# Minibinder substitutions against an SRPBCC family protein

The binder covered a mixed surface on its target, an SRPBCC family protein from the Terrabacteria group: a proline-rich loop, a hydrophobic stretch running into a helix, a charged patch and neighbouring tyrosines. The starting design had 63 residues and presented two helices to this site.

Target sequence, possibly a single domain: MHFVQGHVIERRVSEVFAFISDPENLPRWNYYVIGCLKLDASPARVGSTYRLVRKSDTRVFSVTEFKQDSRLVIRFRAPTPPLEIRFTLESTGSGTRLTDEWELRGIAGLVAGFATAPIKRAVGQNLGKLKELLETGRTQLQDGRVERYVSGV

Starting binder: SLFAVAAALYLRLEQVAEILIDLIEEEEKKGKGTKKAKEYKRKLRRAKAMKRVLEKYFKEVEQ

Predicted complex (target, then binder):
């Protein structure tokens, strides 16, 4: 399982990155996520670790790359499969091009190829909620939950 | 390898659990405690139990 997809968000790259680089914001645009708790006291950096509570399970991930306004990479660890999620941000004339890459690493990724299309579709819908939330200040998630966002100055 | 097969099965079970959660939430819009919602919740518990078995396996392999 390996896919890439993107959206243009009509907001400054610093604003988009500040929102995305705080994984405690994940429930605000991912309806399957209930909460995300930072397990270390430090500011977000490489090595920061989070507990992700989803409707169906709980996972732990760490930050493996952190480049201000440019890149965030997270990696899930045991006891969950070796998924890596890579966000890349590029400033455009009208806002931010956000690229979201998902990879299940190793041979597990080859065997899990059946999941690529349905997972990519679900992730794309969530990215649409992120775009709407940041651009308009409001989105309604797929489970009916309403999320709000106030753009910073 | 056994790890690769277990990881693929875990993803399948995750998909099943997510479908069941969506079905439960939709069914509960009709009222609480429907027969269908109870059936979906039983299936969800089974899927979660199987995921936990695989999580124990992944934890042991990573030691």
């Amino acid at each position: 399982m390996h896919f890439v997809q993107g959206h243009v968000i009509e907001r400054r790259v610093s604003e988009v990155f500040a929102f995305i680089s705080d994984p405690e914001n994940l429930p605000r645009w991912n309806y399957y996520v209930i909460g995300c708790l930072k397990l270390d006291a430090s500011p977000a950096r490489v090595g920061s670790t989070y507990r992700l509570v989803r409707k169906s399970d709980t996972r732990v991930f760490s930050v493996t790359e952190f480049k201000q306004d440019s890149r965030l990479v997270i990696r899930f660890r045991a006891p969950t499969p070796p998924l890596e999620i890579r966000f890349t941000l590029e400033s455009t004339g009208s806002g931010t091009r956000l690229t979201d890459e998902w990879e299940l690493r190793g041979i597990a990724g080859l065997v899990a190829g059946f999941a690529t299309a349905p997972i990519k579709r679900a992730v794309g819908q969530n990215l649409g909620k992120l775009k709407e939330l940041l651009e308009t200040g409001r989105t309604q998630l797929q489970d009916g939950r309403v999320e709000r966002y106030v753009s910073g100055v | 390898s056994l790890f690769a097969v277990a990881a693929a099965l875990y993803l399948r079970l995750e998909q099943v659990a997510e479908i069941l959660i969506d079905l439960i939430e939709e069914e509960e819009k009709k009222g609480k405690g429907t027969k269908k919602a109870k059936e979906y919740k039983r299936k969800l518990r089974r899927a979660k139990a199987m995921k936990r078995v695989l999580e124990k396996y992944f934890k042991e392999v990573e030691q």

All structures and binding effects here came from computation, and none was measured. Each candidate was built on the best design so far, the incumbent, and compared with it.

## E55F

E55F made a far poorer predicted binder. In the second helix, the binder's E55 had rested against target P79. The phenylalanine variant could not be placed reliably, so how the ring would sit there remained unknown.

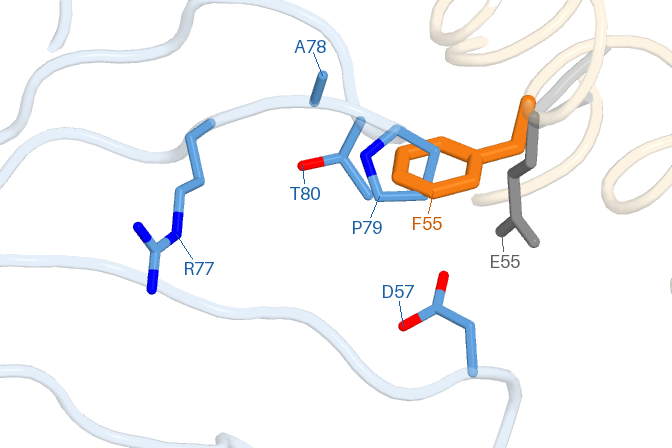
E55F overlaid on the earlier pose near target D57 and P79, with the old side chain gray, the new one orange and target residues blue. Each close-up shows one of several predicted models, with close polar atoms joined by dashes; the text follows the consensus of the predictions, so the two can differ.

## A4G and E55D

Together, A4G and E55D also gave a much poorer predicted binder. A4, early in the binder's first helix, had packed against target I107 and V111. Both substitutions shortened side chains, but no dependable pose emerged, and this candidate could not separate their effects.

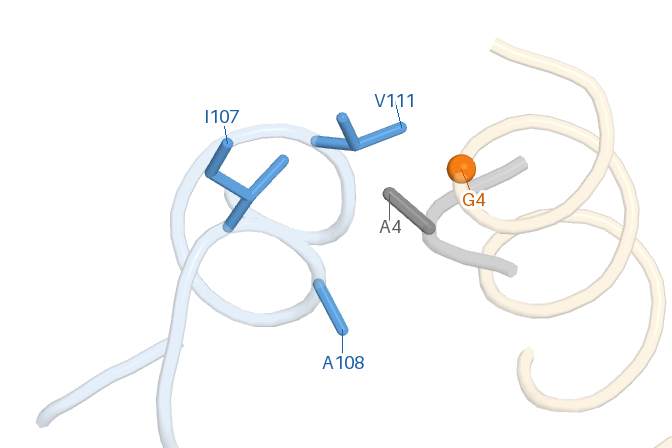
A4G overlaid on the earlier pose beside target I107, A108 and V111.

## E55D

With E55D alone, the design was again a far poorer predicted binder, without a reliable pose. Shortening the acid beside target P79 was thus enough for a large loss, leaving the effect of A4G open.

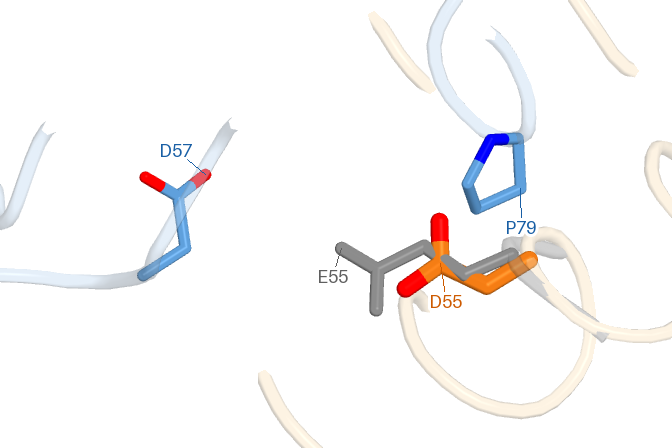
E55D with target D57 and P79.

## E14D

E14D produced a better predicted binder and became the incumbent. Like the glutamate, this first-helix aspartate formed salt bridges with target R54 and R59 while lying near the like-charged D57. Binder F58 lost contact with target P81. The contacts did not explain the gain, though a shorter acid may hold the same pairing with less flexibility.

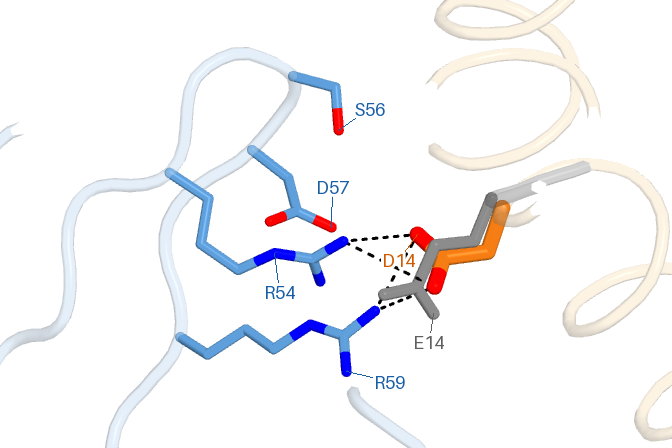
E14D among target R54, S56, D57 and R59.

## I21Y

The I21Y candidate was a poorer predicted binder. Isoleucine in the binder's first helix had packed against target Y32, K55 and S56. Tyrosine kept Y32 and K55 but lost S56, and packing shifted farther along the helix, suggesting that the ring fitted less well than a compact, branched side chain.

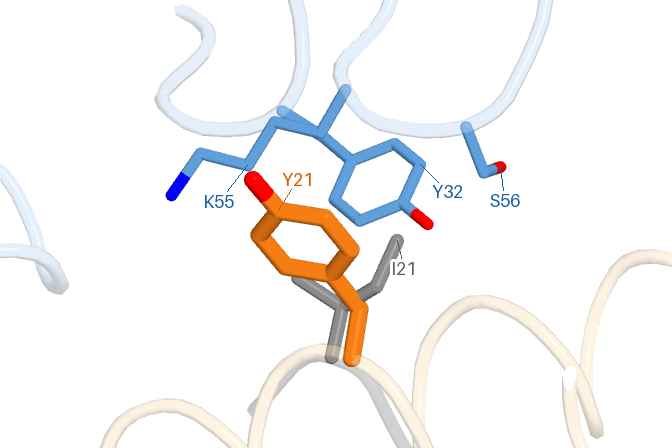
I21Y beside target Y32, K55 and S56.

## A4G

A4G by itself yielded a better predicted binder and was carried forward with D14. In the incumbent, A4 had only grazed target I107 and V111; glycine brushed G106 and I107. Binder A7 and L11 left target A108 and A112 for I107, and L11 also reached I119. Removing the methyl group may have let the helix settle better against this hydrophobic stretch.

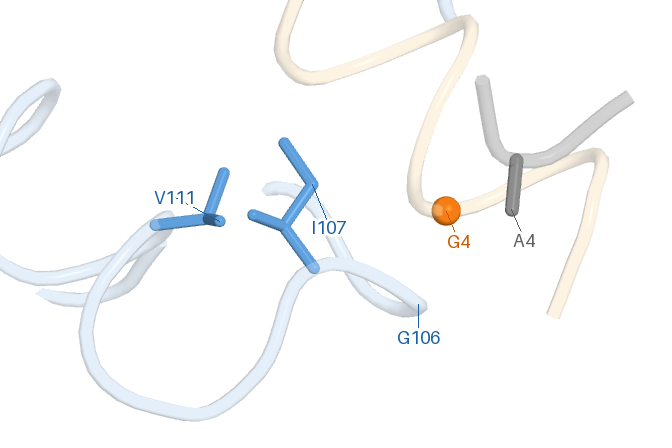
A4G near target G106, I107 and V111.

## E55Q

Substituting E55Q left a poorer predicted binder. Glutamine kept the contact with target P79 and removed a like-charge approach to D57. New hydrogen bonds appeared elsewhere, but binder A7 and L11 lost target I107, and L11 lost I119. That packing may have mattered more than the relieved repulsion.

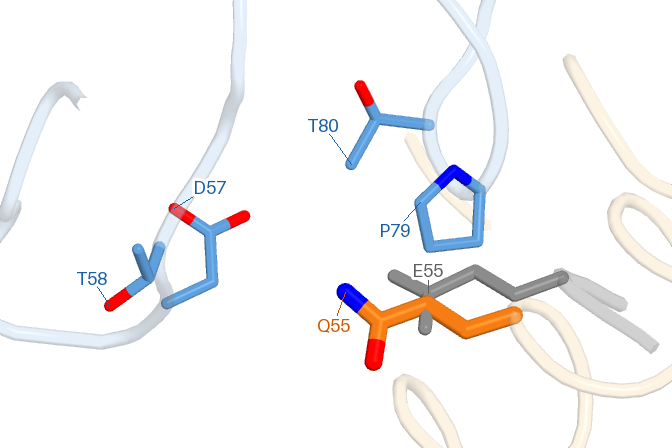
E55Q with target D57, T58, P79 and T80.

## K51I

K51I was neither a better nor a poorer predicted binder, and the incumbent stayed. The second-helix lysine had paired with target D57 while sitting close to the positive R54 and R59; isoleucine made no lasting contact. The lost attraction and lost repulsion may have roughly cancelled.

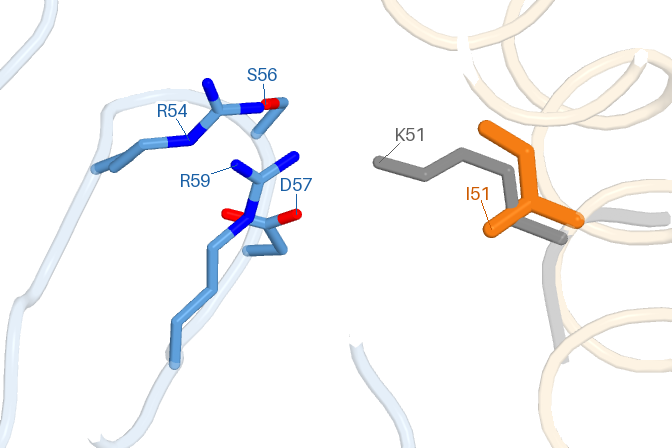
K51I facing target R54, S56, D57 and R59.

## F3Y and L11F

Combining F3Y with L11F resulted in a poorer predicted binder. Binder position 3 touched the target only lightly with either ring. L11 had nestled among target M1, L104, I107, A115 and I119, whereas phenylalanine kept L104 and I119 and traded the rest for P81 and L83. The bulkier ring may have suited this pocket less, but neither substitution was tested alone.

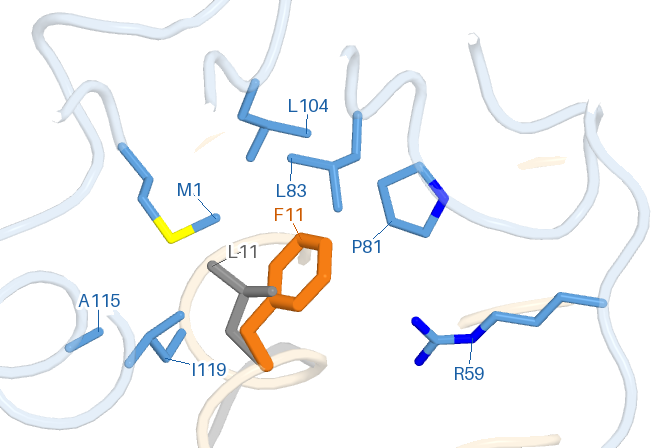
L11F among target M1, P81, L83, L104, A115 and I119.

## G4Y and E62M

The candidate carrying G4Y and E62M was a far poorer predicted binder. Tyrosine packed against target I107 and V111, while binder A7 and L11 lost I107 and L11 lost I119. Methionine, near the binder's C-terminus, kept the glutamate's contact with target A78. The tyrosine plausibly displaced the first helix, although methionine could have contributed to the loss.

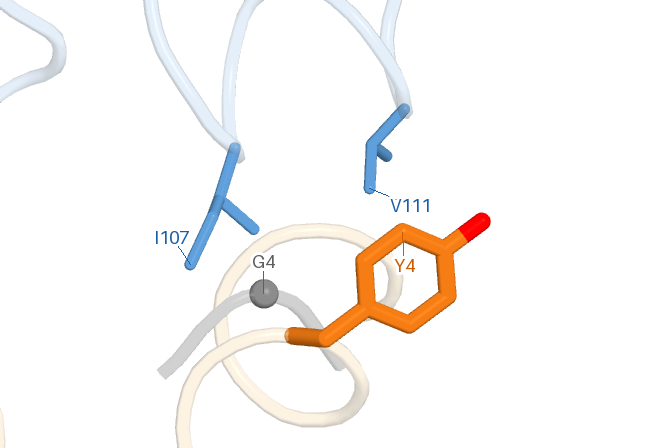
G4Y beside target I107 and V111, with the old binder overlaid on the new pose.

## E55D with G4 and D14 in place

On this incumbent, E55D once more gave a much poorer predicted binder. Aspartate kept target P79 and exchanged the repulsion from D57 for a salt bridge with R59, which binder Y10 also contacted. However, binder A7 and L11 lost target I107, and L11 lost L104. An attractive new charge pair did not guarantee a better interface.

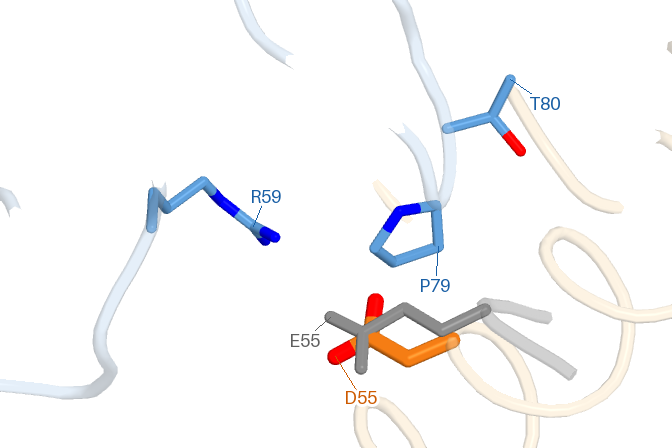
E55D with target R59, P79 and T80.

## Y10W and E55D

Pairing Y10W with E55D made a better predicted binder, and both entered the incumbent. In the first helix, Y10 had packed only against target P81; tryptophan covered R59, T80 and P81. D55 again paired with target R59, which binder D14 released, and binder L11 retained L104.

This candidate differed from the previous one only by tryptophan, so W10 accounted for the reversal. Its broad ring probably suited the proline and the flat face of the arginine. Whether D55 helped was unresolved, since W10 was never tried with E55.

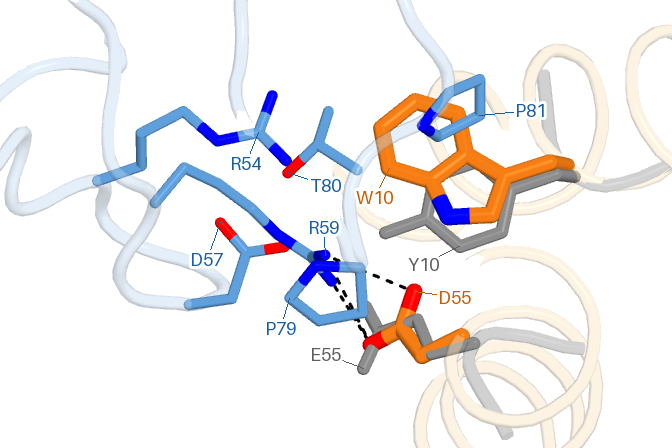
Y10W and E55D with target R54, D57, R59, P79, T80 and P81.

## G4E

G4E turned the incumbent into a far poorer predicted binder. Glycine had lightly touched target G106 and I107, and the glutamate variant had no trustworthy pose. A long, charged side chain was presumably hard to accommodate beside this nonpolar surface.

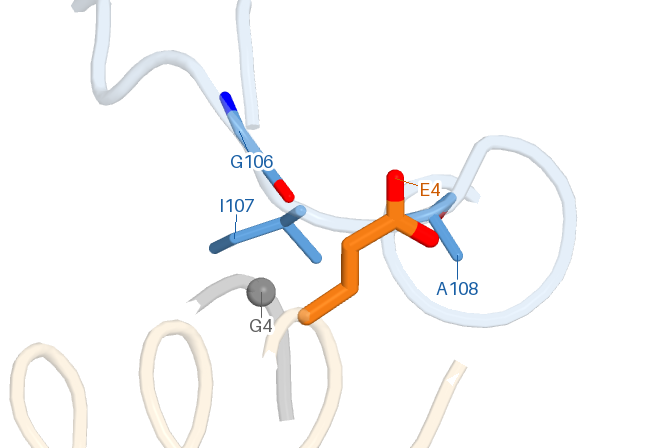
G4E overlaid on the earlier pose near target G106, I107 and A108.

## E18K and E60A

With E18K and E60A, the design became a much poorer predicted binder. Lysine in the first helix preserved the glutamate's packing and backbone hydrogen bond with target Y32, but brought positive charge near R54. Binder position 60 had no steady target contact in either form. Repulsion was the likelier cause, though the two substitutions were not separated.

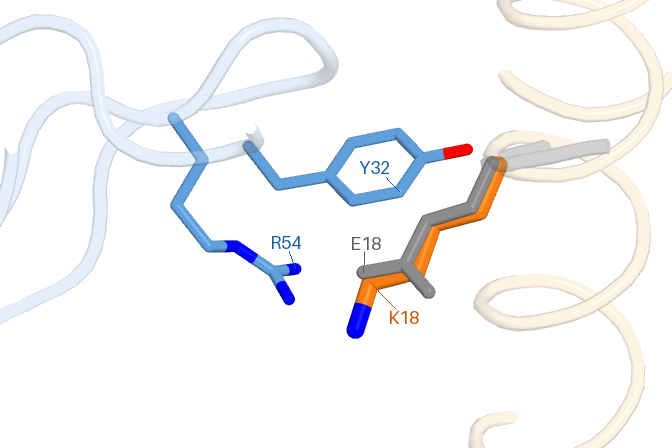
E18K beside target Y32 and R54.

## F58R

A far poorer predicted binder came from F58R. The second-helix phenylalanine had packed against target P79 and P81, and the arginine variant could not be positioned with confidence. Aromatic rings stack well on prolines, a fit that a flexible, charged side chain probably could not reproduce.

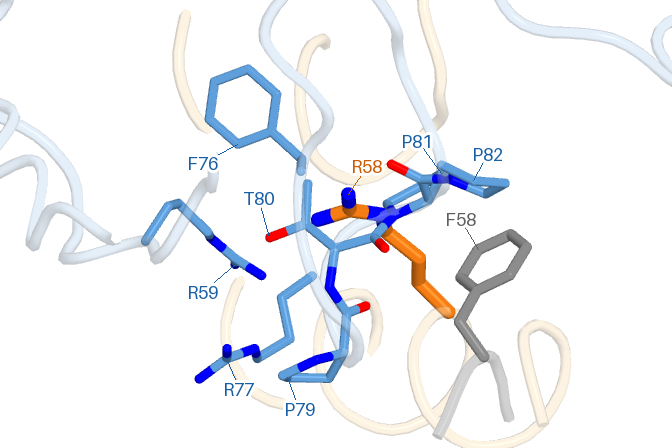
F58R overlaid on the earlier pose near target R59, F76, P79 and P81.

## L11F and E18K

L11F together with E18K was a poorer predicted binder. Phenylalanine again reached target P81 and L83, this time losing L104. Lysine again approached target R54, and the backbone hydrogen bond to Y32 disappeared. Each substitution had now featured in two losing pairs, which cast suspicion on both without isolating either.

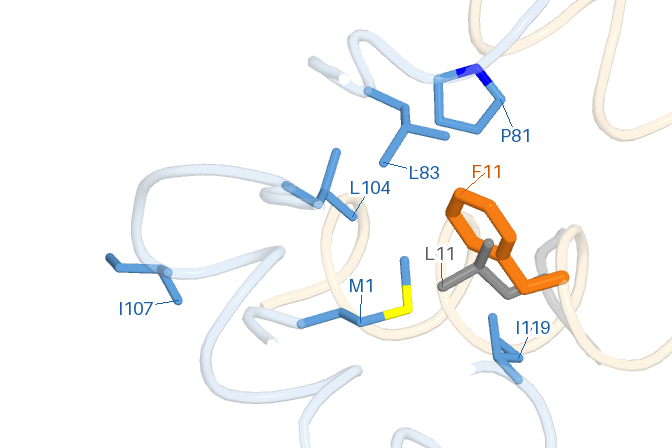
L11F among target M1, P81, L83, L104, I107 and I119.

## V16K

V16K left an about equally good predicted binder and was not kept. Neither side chain at this first-helix position contacted the target steadily. The binder's contacts around target Y32 rearranged, with little net effect.

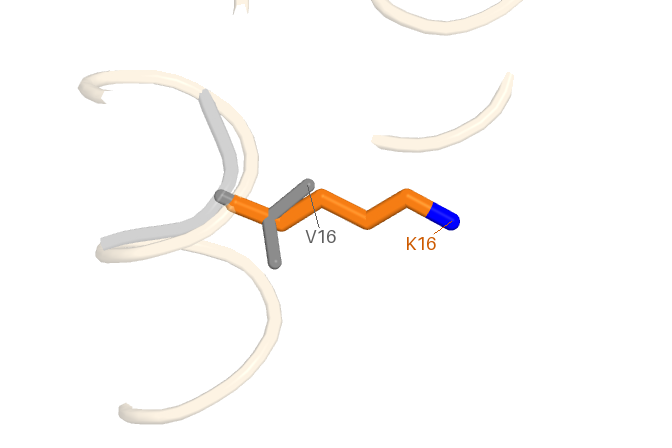
V16K, with no target residue close enough to be drawn.

## The resulting design

The best design carried A4G, Y10W, E14D and E55D. It was a far better predicted binder than the start, with a confidently modelled interface.

Final binder: SLFGVAAALWLRLDQVAEILIDLIEEEEKKGKGTKKAKEYKRKLRRAKAMKRVLDKYFKEVEQ

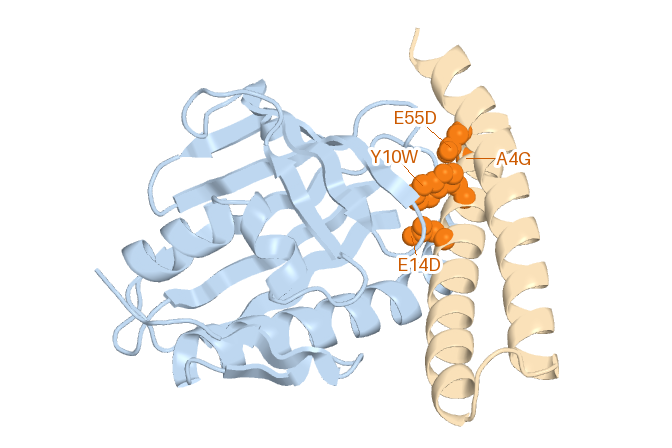
The final complex, with the target pale blue, the binder pale orange and side chains that differ from the start as orange spheres.

## What the predictions favored

The predictions favored aromatic cover for the target's proline-rich loop, with binder W10 against R59, T80 and P81, and binder F58 against P79 and P81. Along the hydrophobic stretch, they favored glycine at binder position 4, with A7 against target I107 and L11 among target M1, L104 and I119.

At the charged patch, they preferred aspartate at binder position 14, paired with target R54. Binder D55 paired with target R59, but succeeded only alongside W10. Binder E18 and I21 were worth keeping beside target Y32 and K55–S56, respectively, while positions 16 and 51 tolerated the substitutions tried.

The substitutions to avoid were glutamate at binder position 4, tyrosine at 21, arginine at 58 and, at least with Y10 present, phenylalanine, glutamine or aspartate at 55. Tyrosine at 4, phenylalanine at 11 and lysine at 18 also looked unfavorable, though only on evidence from paired substitutions.